# Fitting a nanobody to a DUF2384 domain-containing protein

The nanobody covers a largely helical surface of its target, a DUF2384 domain-containing protein. Leucines, valines and a phenylalanine offer oily patches there, alongside several acidic side chains. Every structure and binding verdict here comes from computation, not measurement.

Target sequence: MRPSDPSRLGFLAALGEGDLGLVDAVREGLPVQVVDDVLETGQLTAAELDRLALPRKTLAHRRALGRLSAEQSDRLVRILRVIHEAEATFANPEKAHRWLRRPTAALADNAPLDLLDTDVGARRVETLLGRIAHGIAA

Starting nanobody: EVQLVESGGGLVQPGGSLRLSCAASGYTISDLAMGWYRQAPGKGREFVAAISRRGRTEYADSVKGRFTISRDNSKNTVYLQMNSLRAEDTAVYYCAAQLGPLFSRIYWGQGTQVTVSS

Computed backbone of the complex, before any changes:
């Protein structure tokens, strides 16, 4: 395993596509291999992916096609954005992933991850993460 | 699975030029940000150049004006044109690929040796 390289230049070259590049990538449909990256890195389990973004039957079909649909790409990006925000907020991936899966009173006893299947739910989780980042207890 | 194979390395005199190629398989490079890194003996890996999906480029200060990264999506290949080569450019050059900011996995090639010597 190679250590992560500083991302100041090379892998942030997509920064010119950072905000707007993700819009275009979603509209084009992400290559289906992004699913393998998500599962291999442990961002989501196969069961979570099935429940939140890409049912197994749909995924099998998309693997044959090689690309996700724009709608599927949008859902996946929404979930990953929130996961990455949680990782940044806690500065500890293990702690962030535990938090994402733990029911909390601030979210009406829902686990944050379970709210990411809708845009409204994702926005609520993002708001809670913002409060945590500014020192307000969750 | 993404596989990256570099070629075009070799021995060249100071002031000379060399063009490296990186052929990708398993992905269409139009979906990828691509880059070049290098590693001299006994040193850490150093960023050289990168090109985004849309063709935006970035370079290390040490190579600006001398090196040019480009992509040819139709050939699924990325290039590094190296001009005005110096002894300090001697290194193994690695091709790298990344899907984007939310996908932190970096794919690496096996490397190609560039030696700048009289």
């Amino acid at each position: 395993m190679r250590p992560s390289d500083p991302s100041r230049l090379g892998f942030l070259a997509a920064l010119g596509e950072g905000d707007l590049g993700l819009v275009d990538a979603v509209r084009e449909g992400l290559p289906v291999q992004v699913v393998d990256d998500v599962l291999e890195t442990g961002q989501l389990t196969a069961a979570e992916l099935d429940r939140l973004a890409l049912p197994r039957k749909t995924l099998a079909h998309r693997r044959a096609l090689g690309r996700l649909s724009a709608e599927q790409s949008d859902r996946l990006v929404r979930i990953l954005r929130v996961i990455h925000e949680a990782e940044a907020t806690f500065a500890n991936p293990e702690k962030a992933h535990r938090w994402l899966r733990r029911p909390t009173a601030a979210l009406a006893d829902n686990a944050p991850l379970d709210l990411l299947d809708t845009d409204v739910g994702a926005r609520r989780v993002e708001t809670l993460l913002g409060r945590i980042a500014h020192g307000i207890a969750a | 699975e993404v596989q990256l194979v570099e070629s075009g390395g070799g021995l060249v005199q100071p002031g000379g030029s060399l063009r490296l190629s990186c052929a990708a398989s398993g992905y269409t490079i139009s979906d990828l940000a691509m880059g070049w890194y290098r590693q001299a003996p006994g040193k850490g890996r150093e960023f050289v150049a990168a090109i985004s999906r849309r063709g935006r480029t970035e370079y290390a200060d040490s190579v600006k004006g001398r090196f040019t990264i480009s992509r040819d999506n139709s050939k699924n290949t990325v290039y590094l044109q190296m001009n005005s080569l110096r002894a300090e450019d001697t290194a193994v050059y690695y091709c790298a690929a990344q899907l984007g900011p939310l996908f932190s996995r970096i794919y690496w090639g096996q490397g190609t040796q560039v030696t700048v010597s009289s």

Residues are numbered sequentially along each chain, not by an antibody scheme. All mutations are in the binder, whose three binding loops are CDR1, CDR2 and CDR3. Each variant is made from the best design so far and compared with it.

## 1. Gly100→Ser

Gly100 in CDR3 has no steady contact with the target. Does Gly100→Ser damage binding?

It doesn't; predicted binding improves greatly, and the mutation is kept. Ser100 brushes target Leu12 and Leu22. Binder Arg54 gains packing and a hydrogen bond at target Leu20, while binder Leu99 trades target Val34 for Leu30. Serine is less flexible than glycine and may steady the loop while taking little room.

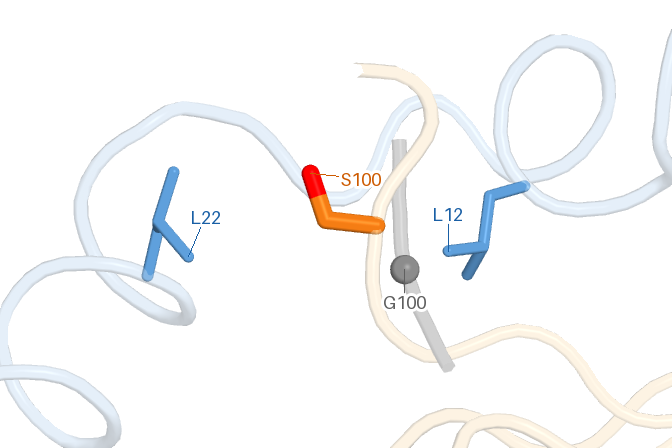
Gly100→Ser beside target Leu12 and Leu22, with the old side chain gray, the new one orange and target residues blue. Here and below, any dashes link polar atoms that lie close in one sampled model; the text counts only contacts that most of the models share.

## 2. Phe103→Ile

Phe103 in CDR3 nestles against target Val34, Val38, Leu76 and Leu80. What verdict would you give Phe103→Ile?

Unfavourable; predicted binding goes down. Isoleucine keeps target Val34 and Leu80 and meets Asp37, but loses Val38 and Leu76. Binder Ser104 also lets go of target Gln43. The shorter, branched side chain probably cannot span this hydrophobic patch.

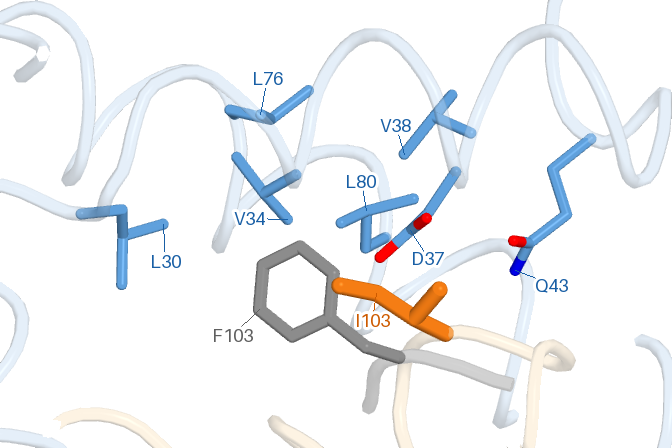
Phe103→Ile among target Val34, Asp37, Val38, Leu76 and Leu80.

## 3. Phe103→Leu

Would Phe103→Leu, replacing the ring on those same four hydrophobic residues, tighten or loosen the grip?

Loosen it sharply, in the model, so Phe103 stays. Leucine reaches only target Val34 and Leu80, and binder Arg54 loses its hold on target Leu20. Both replacements suggest that the ring's size and shape matter beyond its oiliness, though the contacts don't clearly explain why leucine fares worse.

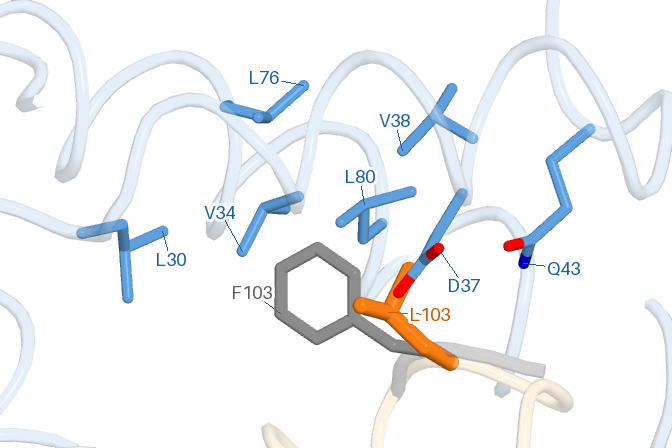
Phe103→Leu among target Val34, Val38, Leu76 and Leu80.

## 4. Gly26→Arg + Ala96→Gly

Gly26 in CDR1 grazes target Gln33, and Ala96 in CDR3 grazes target Phe11. What does Gly26→Arg + Ala96→Gly do to the interaction?

It loosens the predicted interaction. Arg26 finds no lasting partner, while Gly96 still skims target Phe11. These small contact changes explain little. Removing one glycine and adding another may disturb the loops, but neither mutation can be singled out.

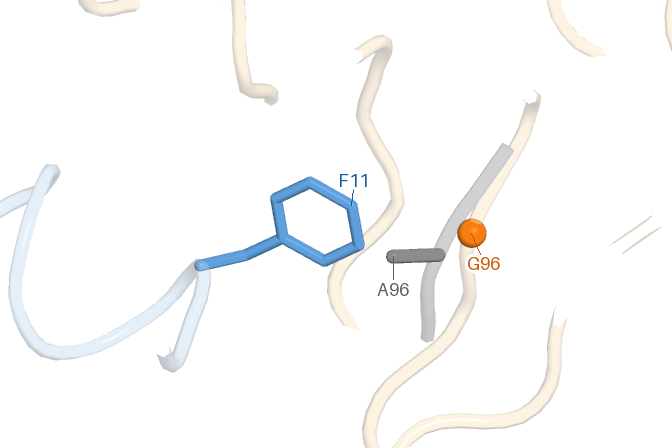
Ala96→Gly beside target Phe11.

## 5. Arg56→Asn

Arg56 in CDR2 hydrogen-bonds to the backbone of target Leu15. How would you characterise the outcome of Arg56→Asn?

Essentially unchanged binding, by prediction, and the mutation is not kept. Asn56 only brushes target Leu15, which suggests the lost hydrogen bond contributes little.

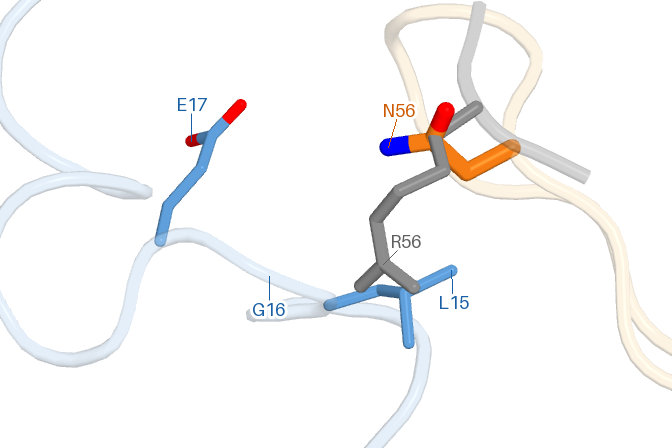
Arg56→Asn near target Leu15, Gly16 and Glu17.

## 6. Glu58→Gln + Ala97→Leu

Glu58 in CDR2 rests on target Leu15, and Ala97 in CDR3 lightly touches target Phe11. Is Glu58→Gln + Ala97→Leu harmful or helpful?

Very harmful, apparently: the prediction no longer places the binder reliably, so no new contacts can be read. Leucine might crowd the base of CDR3, but the lost charge at position 58 could also matter.

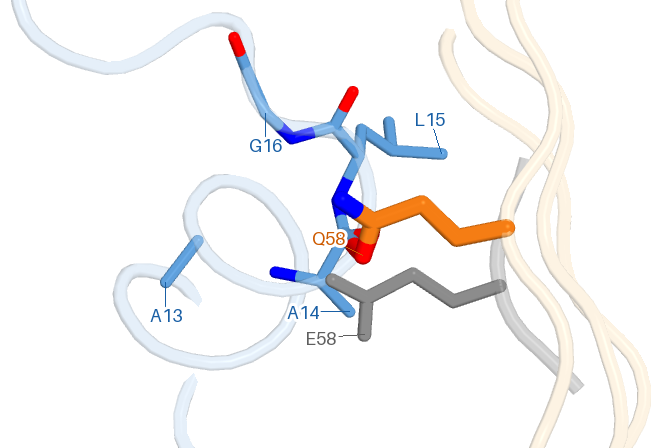
Glu58→Gln near target Ala14 and Leu15.

## 7. Ser104→Lys

Ser104 in CDR3 lies against target Thr41 and Gln43, hydrogen-bonding to the latter through both backbone and side chain. Does Ser104→Lys damage binding?

It doesn't; predicted binding is stable, and serine stays. Lysine keeps the packing and backbone bond, swapping the side-chain bond for a salt bridge with target Glu87. The gain and loss may roughly cancel.

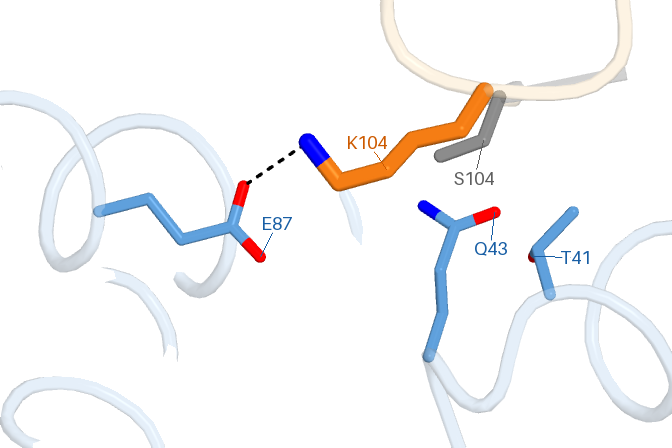
Ser104→Lys with target Thr41, Gln43 and Glu87.

## 8. Leu102→Phe

Leu102 in CDR3 sits among target Leu22, Leu80, Arg81 and His84, its backbone bonded to target Gln43. What is your verdict on Leu102→Phe?

Neutral; computed binding is flat, and leucine stays. Phenylalanine retains these contacts and adds target Val77. The pocket seems to accept a larger hydrophobic group without rewarding it.

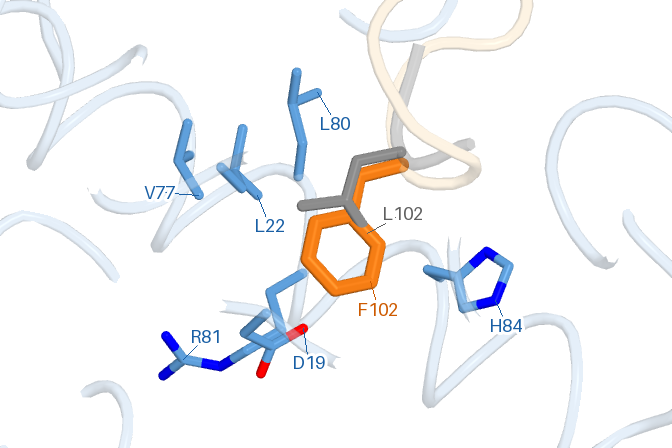
Leu102→Phe among target Leu22, Val77, Leu80, Arg81 and His84.

## 9. Ser52→Tyr

Ser52 in CDR2 makes glancing contact with target Leu15 and Glu17. Would Ser52→Tyr tighten or loosen the grip?

Neither, the model suggests, so it is set aside. Tyrosine lies against target Leu12 and Ala14, and binder Tyr27 gains hydrogen bonds to target Val34 and Asp37. Binder Arg54 loses its bond to target Leu20, however, so the interface may be rearranging without net benefit.

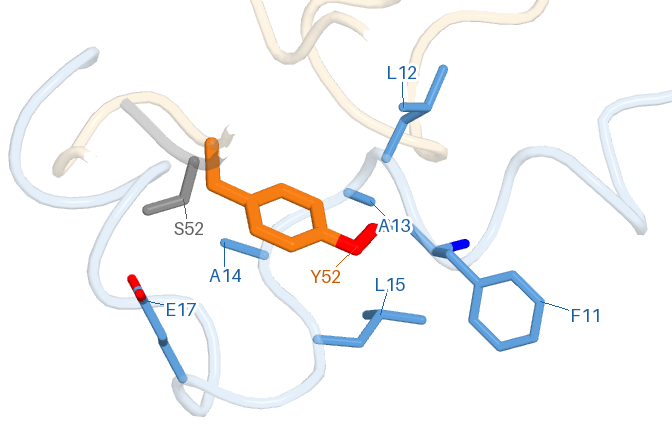
Ser52→Tyr near target Leu12, Ala14, Leu15 and Glu17.

## 10. Tyr27→Leu + Pro101→His

Tyr27 in CDR1 leans on target Pro31 and Gln33, and Pro101 in CDR3 on target Leu12. What does Tyr27→Leu + Pro101→His do to the interaction?

It tightens the modelled interaction, and both mutations carry forward. Leu27 keeps tyrosine's partners, while His101 holds target Leu12 and also reaches His84. Bridging these two parts of the target plausibly helps, although neither mutation is tested alone.

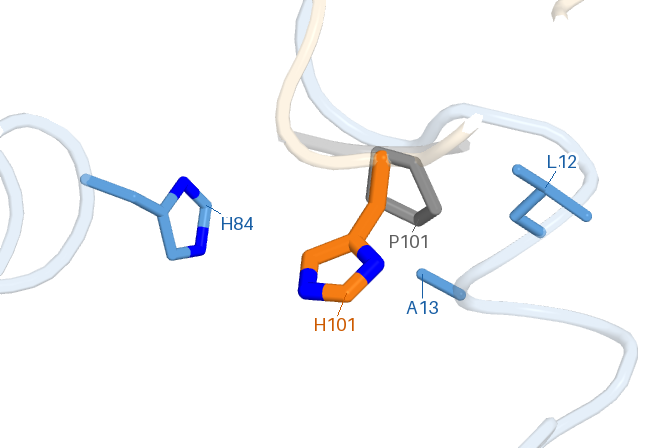
Pro101→His with target Leu12, Ala13 and His84.

## 11. Ala50→Thr + Arg53→Ala

In CDR2, Ala50 touches target Phe11 and Leu15. Binder Arg53 meets the target through a salt bridge to Glu28, packing against Ala25 and a hydrogen bond to the Gly21 backbone. How would you characterise Ala50→Thr + Arg53→Ala?

Severely impaired binding is predicted, with no trustworthy arrangement of the complex. Alanine cannot supply arginine's charge or reach, and threonine may crowd a hydrophobic contact. Either could be responsible.

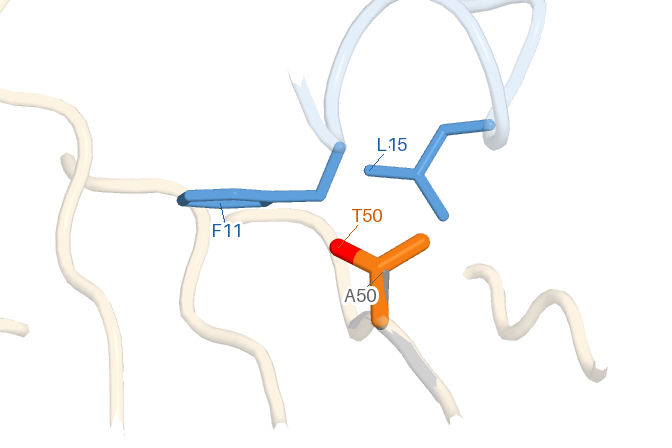
Ala50→Thr beside target Phe11 and Leu15, with the variant laid onto the earlier design's pose.

## 12. Arg105→Pro + Tyr107→Met

In CDR3, Arg105 forms salt bridges with target Asp37 and Glu40 and touches Thr41, while binder Tyr107 hydrogen-bonds to target Asp37. Is Arg105→Pro + Tyr107→Met harmful or helpful?

Very harmful, according to the prediction, which finds no convincing placement for the binder. The pair removes two polar partners of an acidic patch, and proline may also distort the loop. These effects cannot be separated here.

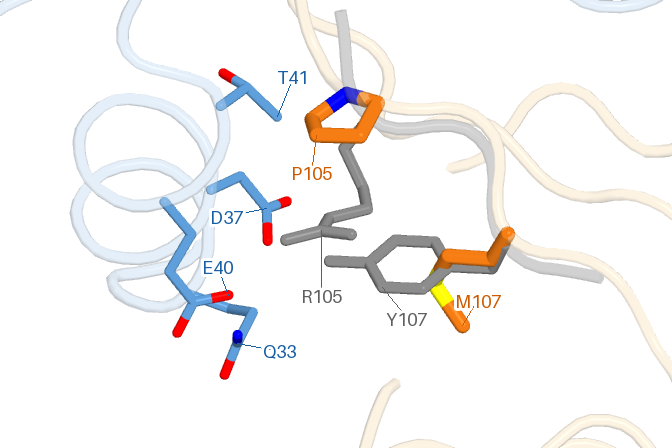
Arg105→Pro + Tyr107→Met near target Asp37, Glu40 and Thr41, overlaid on the earlier design's pose.

## 13. Ser100→Gln

Ser100 in CDR3 lightly touches target Leu12 and Leu22. Does Ser100→Gln damage binding?

It does; predicted binding suffers badly. Glutamine reaches target Gly21 and Ala25, binder His101 trades target His84 for Val34, and binder Leu27 leaves target Pro31. The longer side chain probably pushes CDR3 out of a fit that serine allows.

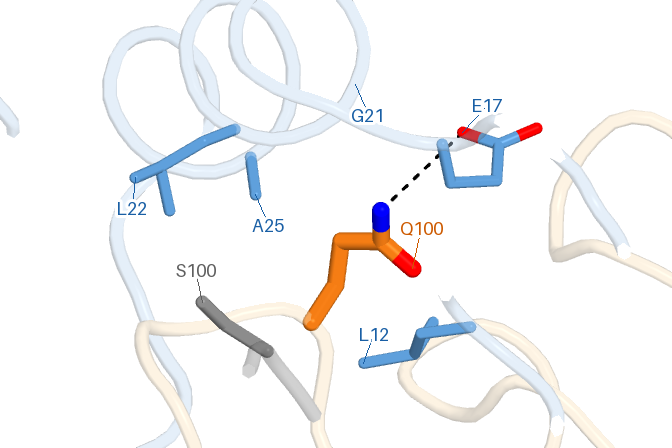
Ser100→Gln with target Leu12, Gly21, Leu22 and Ala25.

## 14. Arg53→Ser + Ser104→Asn

Arg53 in CDR2 holds target Gly21, Ala25 and Glu28, and Ser104 in CDR3 holds target Thr41 and Gln43. What verdict would you give Arg53→Ser + Ser104→Asn?

Unfavourable; computed binding falls. Ser53 has no steady contact, Asn104 lacks serine's side-chain hydrogen bond, and binder Asp31 loses its salt bridge with target Arg67. Since position 104 tolerates lysine, losing the arginine is the likelier cause, though this is not isolated.

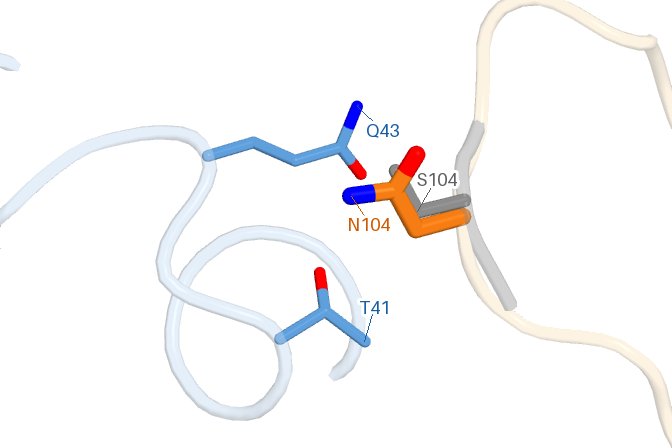
Ser104→Asn beside target Thr41 and Gln43.

## 15. Ser104→Lys

Ser104 still touches target Thr41 and hydrogen-bonds to Gln43, but the binder now carries Leu27 and His101. What does Ser104→Lys do in this setting?

Nothing notable; the predicted interaction holds, and serine stays. Lysine again exchanges a hydrogen bond to target Gln43 for a salt bridge to Glu87. Ordering a long, well-hydrated side chain may cost much of what the bridge provides.

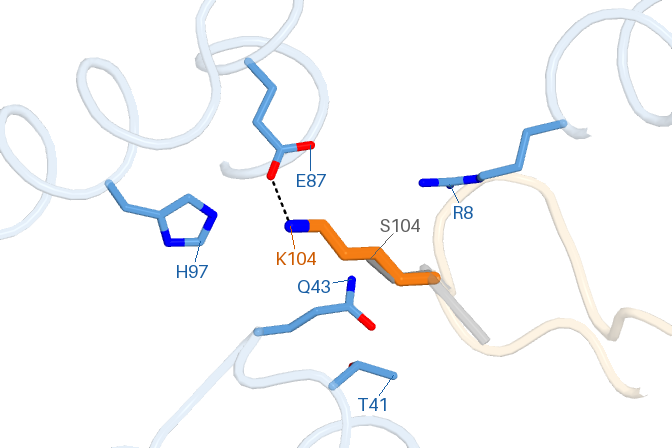
Ser104→Lys near target Thr41, Gln43 and Glu87.

## 16. Ala33→Arg

Ala33 in CDR1 sits against target Phe11 and Leu12. Would Ala33→Arg tighten or loosen the grip?

Likely neither, by prediction, so alanine remains. Arginine hydrogen-bonds to the target backbone at Leu12 and Gly16 and lies along Leu12 and Leu15. Losing target Phe11 and partly burying a charge may offset those gains.

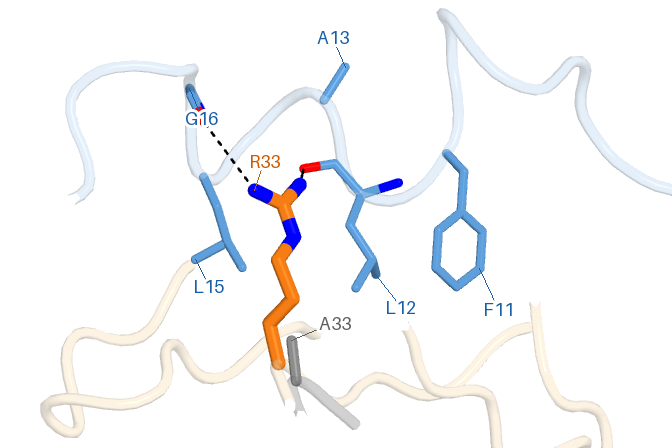
Ala33→Arg among target Phe11, Leu12, Leu15 and Gly16.

## 17. Arg56→Asn + Leu99→Tyr

Arg56 in CDR2 bonds to the backbone of target Leu15, and Leu99 in CDR3 rests on target Pro31 and Val34. How would you characterise Arg56→Asn + Leu99→Tyr?

Improved binding is predicted, and both mutations are kept. Asn56 grazes target Leu15 and Glu17, while Tyr99 retains leucine's partners. Binder Tyr107 gains a hydrogen bond to target Gln33 and packing against Asp37, as binder Leu27 loses its packing. Because Arg56→Asn alone is neutral in an earlier design, tyrosine's broader ring is the likelier contributor.

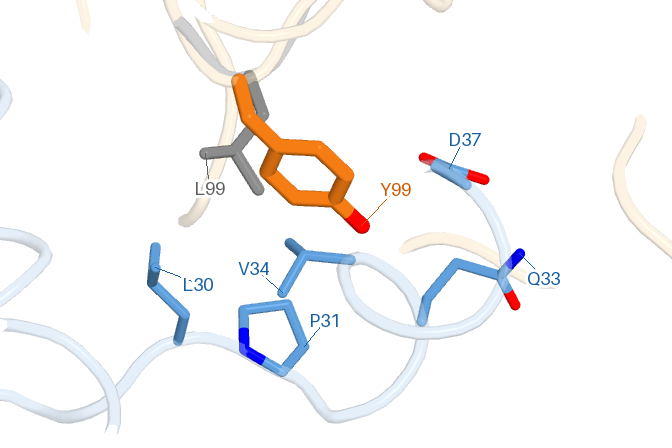
Leu99→Tyr near target Pro31, Gln33, Val34 and Asp37.

## 18. His101→Val + Arg105→Asp

In CDR3, His101 spans target Leu12 and His84. Binder Arg105 lies along target Asp37 and Thr41 and pairs with Glu40. Is His101→Val + Arg105→Asp harmful or helpful?

Very harmful, the model indicates. Val101 finds no steady partner, Asp105 puts negative charge near target Glu40, and binder Ser104 loses its backbone bond to target Gln43. Repulsion and lost packing could both contribute.

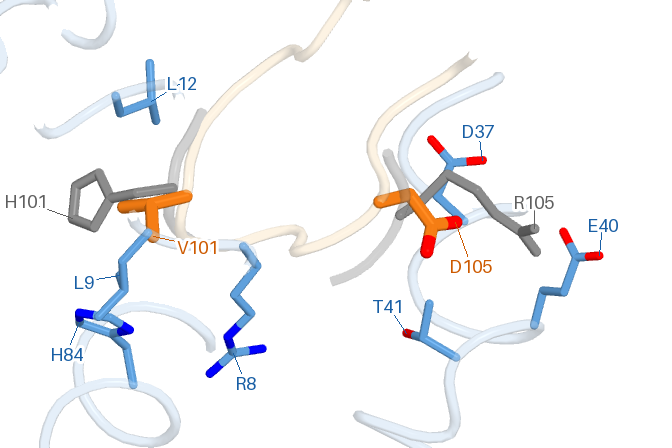
His101→Val + Arg105→Asp with target Leu12, Asp37, Glu40, Thr41 and His84.

## The best design

Variant 17 is the best overall, carrying Tyr27→Leu + Arg56→Asn + Leu99→Tyr + Gly100→Ser + Pro101→His. It is predicted to bind far better than the starting nanobody, with a confidently modelled interface.

Final sequence: EVQLVESGGGLVQPGGSLRLSCAASGLTISDLAMGWYRQAPGKGREFVAAISRRGNTEYADSVKGRFTISRDNSKNTVYLQMNSLRAEDTAVYYCAAQYSHLFSRIYWGQGTQVTVSS

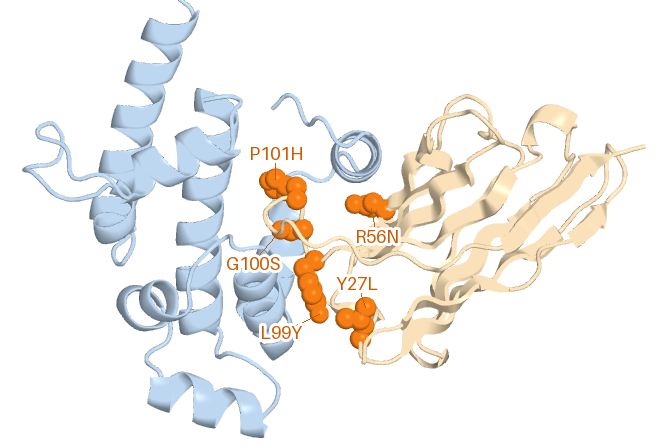
The final complex, with the target pale blue, the binder pale orange and side chains that differ from the start as orange spheres.

## What this target wants from a binder

The predictions favour a hydrophobic centre in CDR3. Position 103 does best as phenylalanine, covering target Val34, Val38 and Leu80, while position 102 accepts leucine or phenylalanine. Serine suits position 100 much better than glycine or glutamine. His101, bridging target Leu12 and His84, and Tyr99, over target Pro31 and Val34, each belong to a favourable pair of mutations.

Around that centre, the predictions favour positive or hydrogen-bonding partners for the target's acids: binder Arg53 for Glu28, Arg105 for Glu40 and Tyr107 for Asp37, although the evidence comes from paired mutations. Binder Arg54 also pairs with target Asp24, and framework Tyr37 and Phe47 cover target Phe11, but no variant tests them.

Avoid smaller aliphatic side chains at binder position 103 and a long one at 100. Be wary of removing the arginines at 53 and 105 or enlarging the alanines at 50 and 97. The larger side chains tried at 33, 52 and 102, like lysine at 104, make new contacts without improving predicted binding, so weigh each new contact against what it displaces.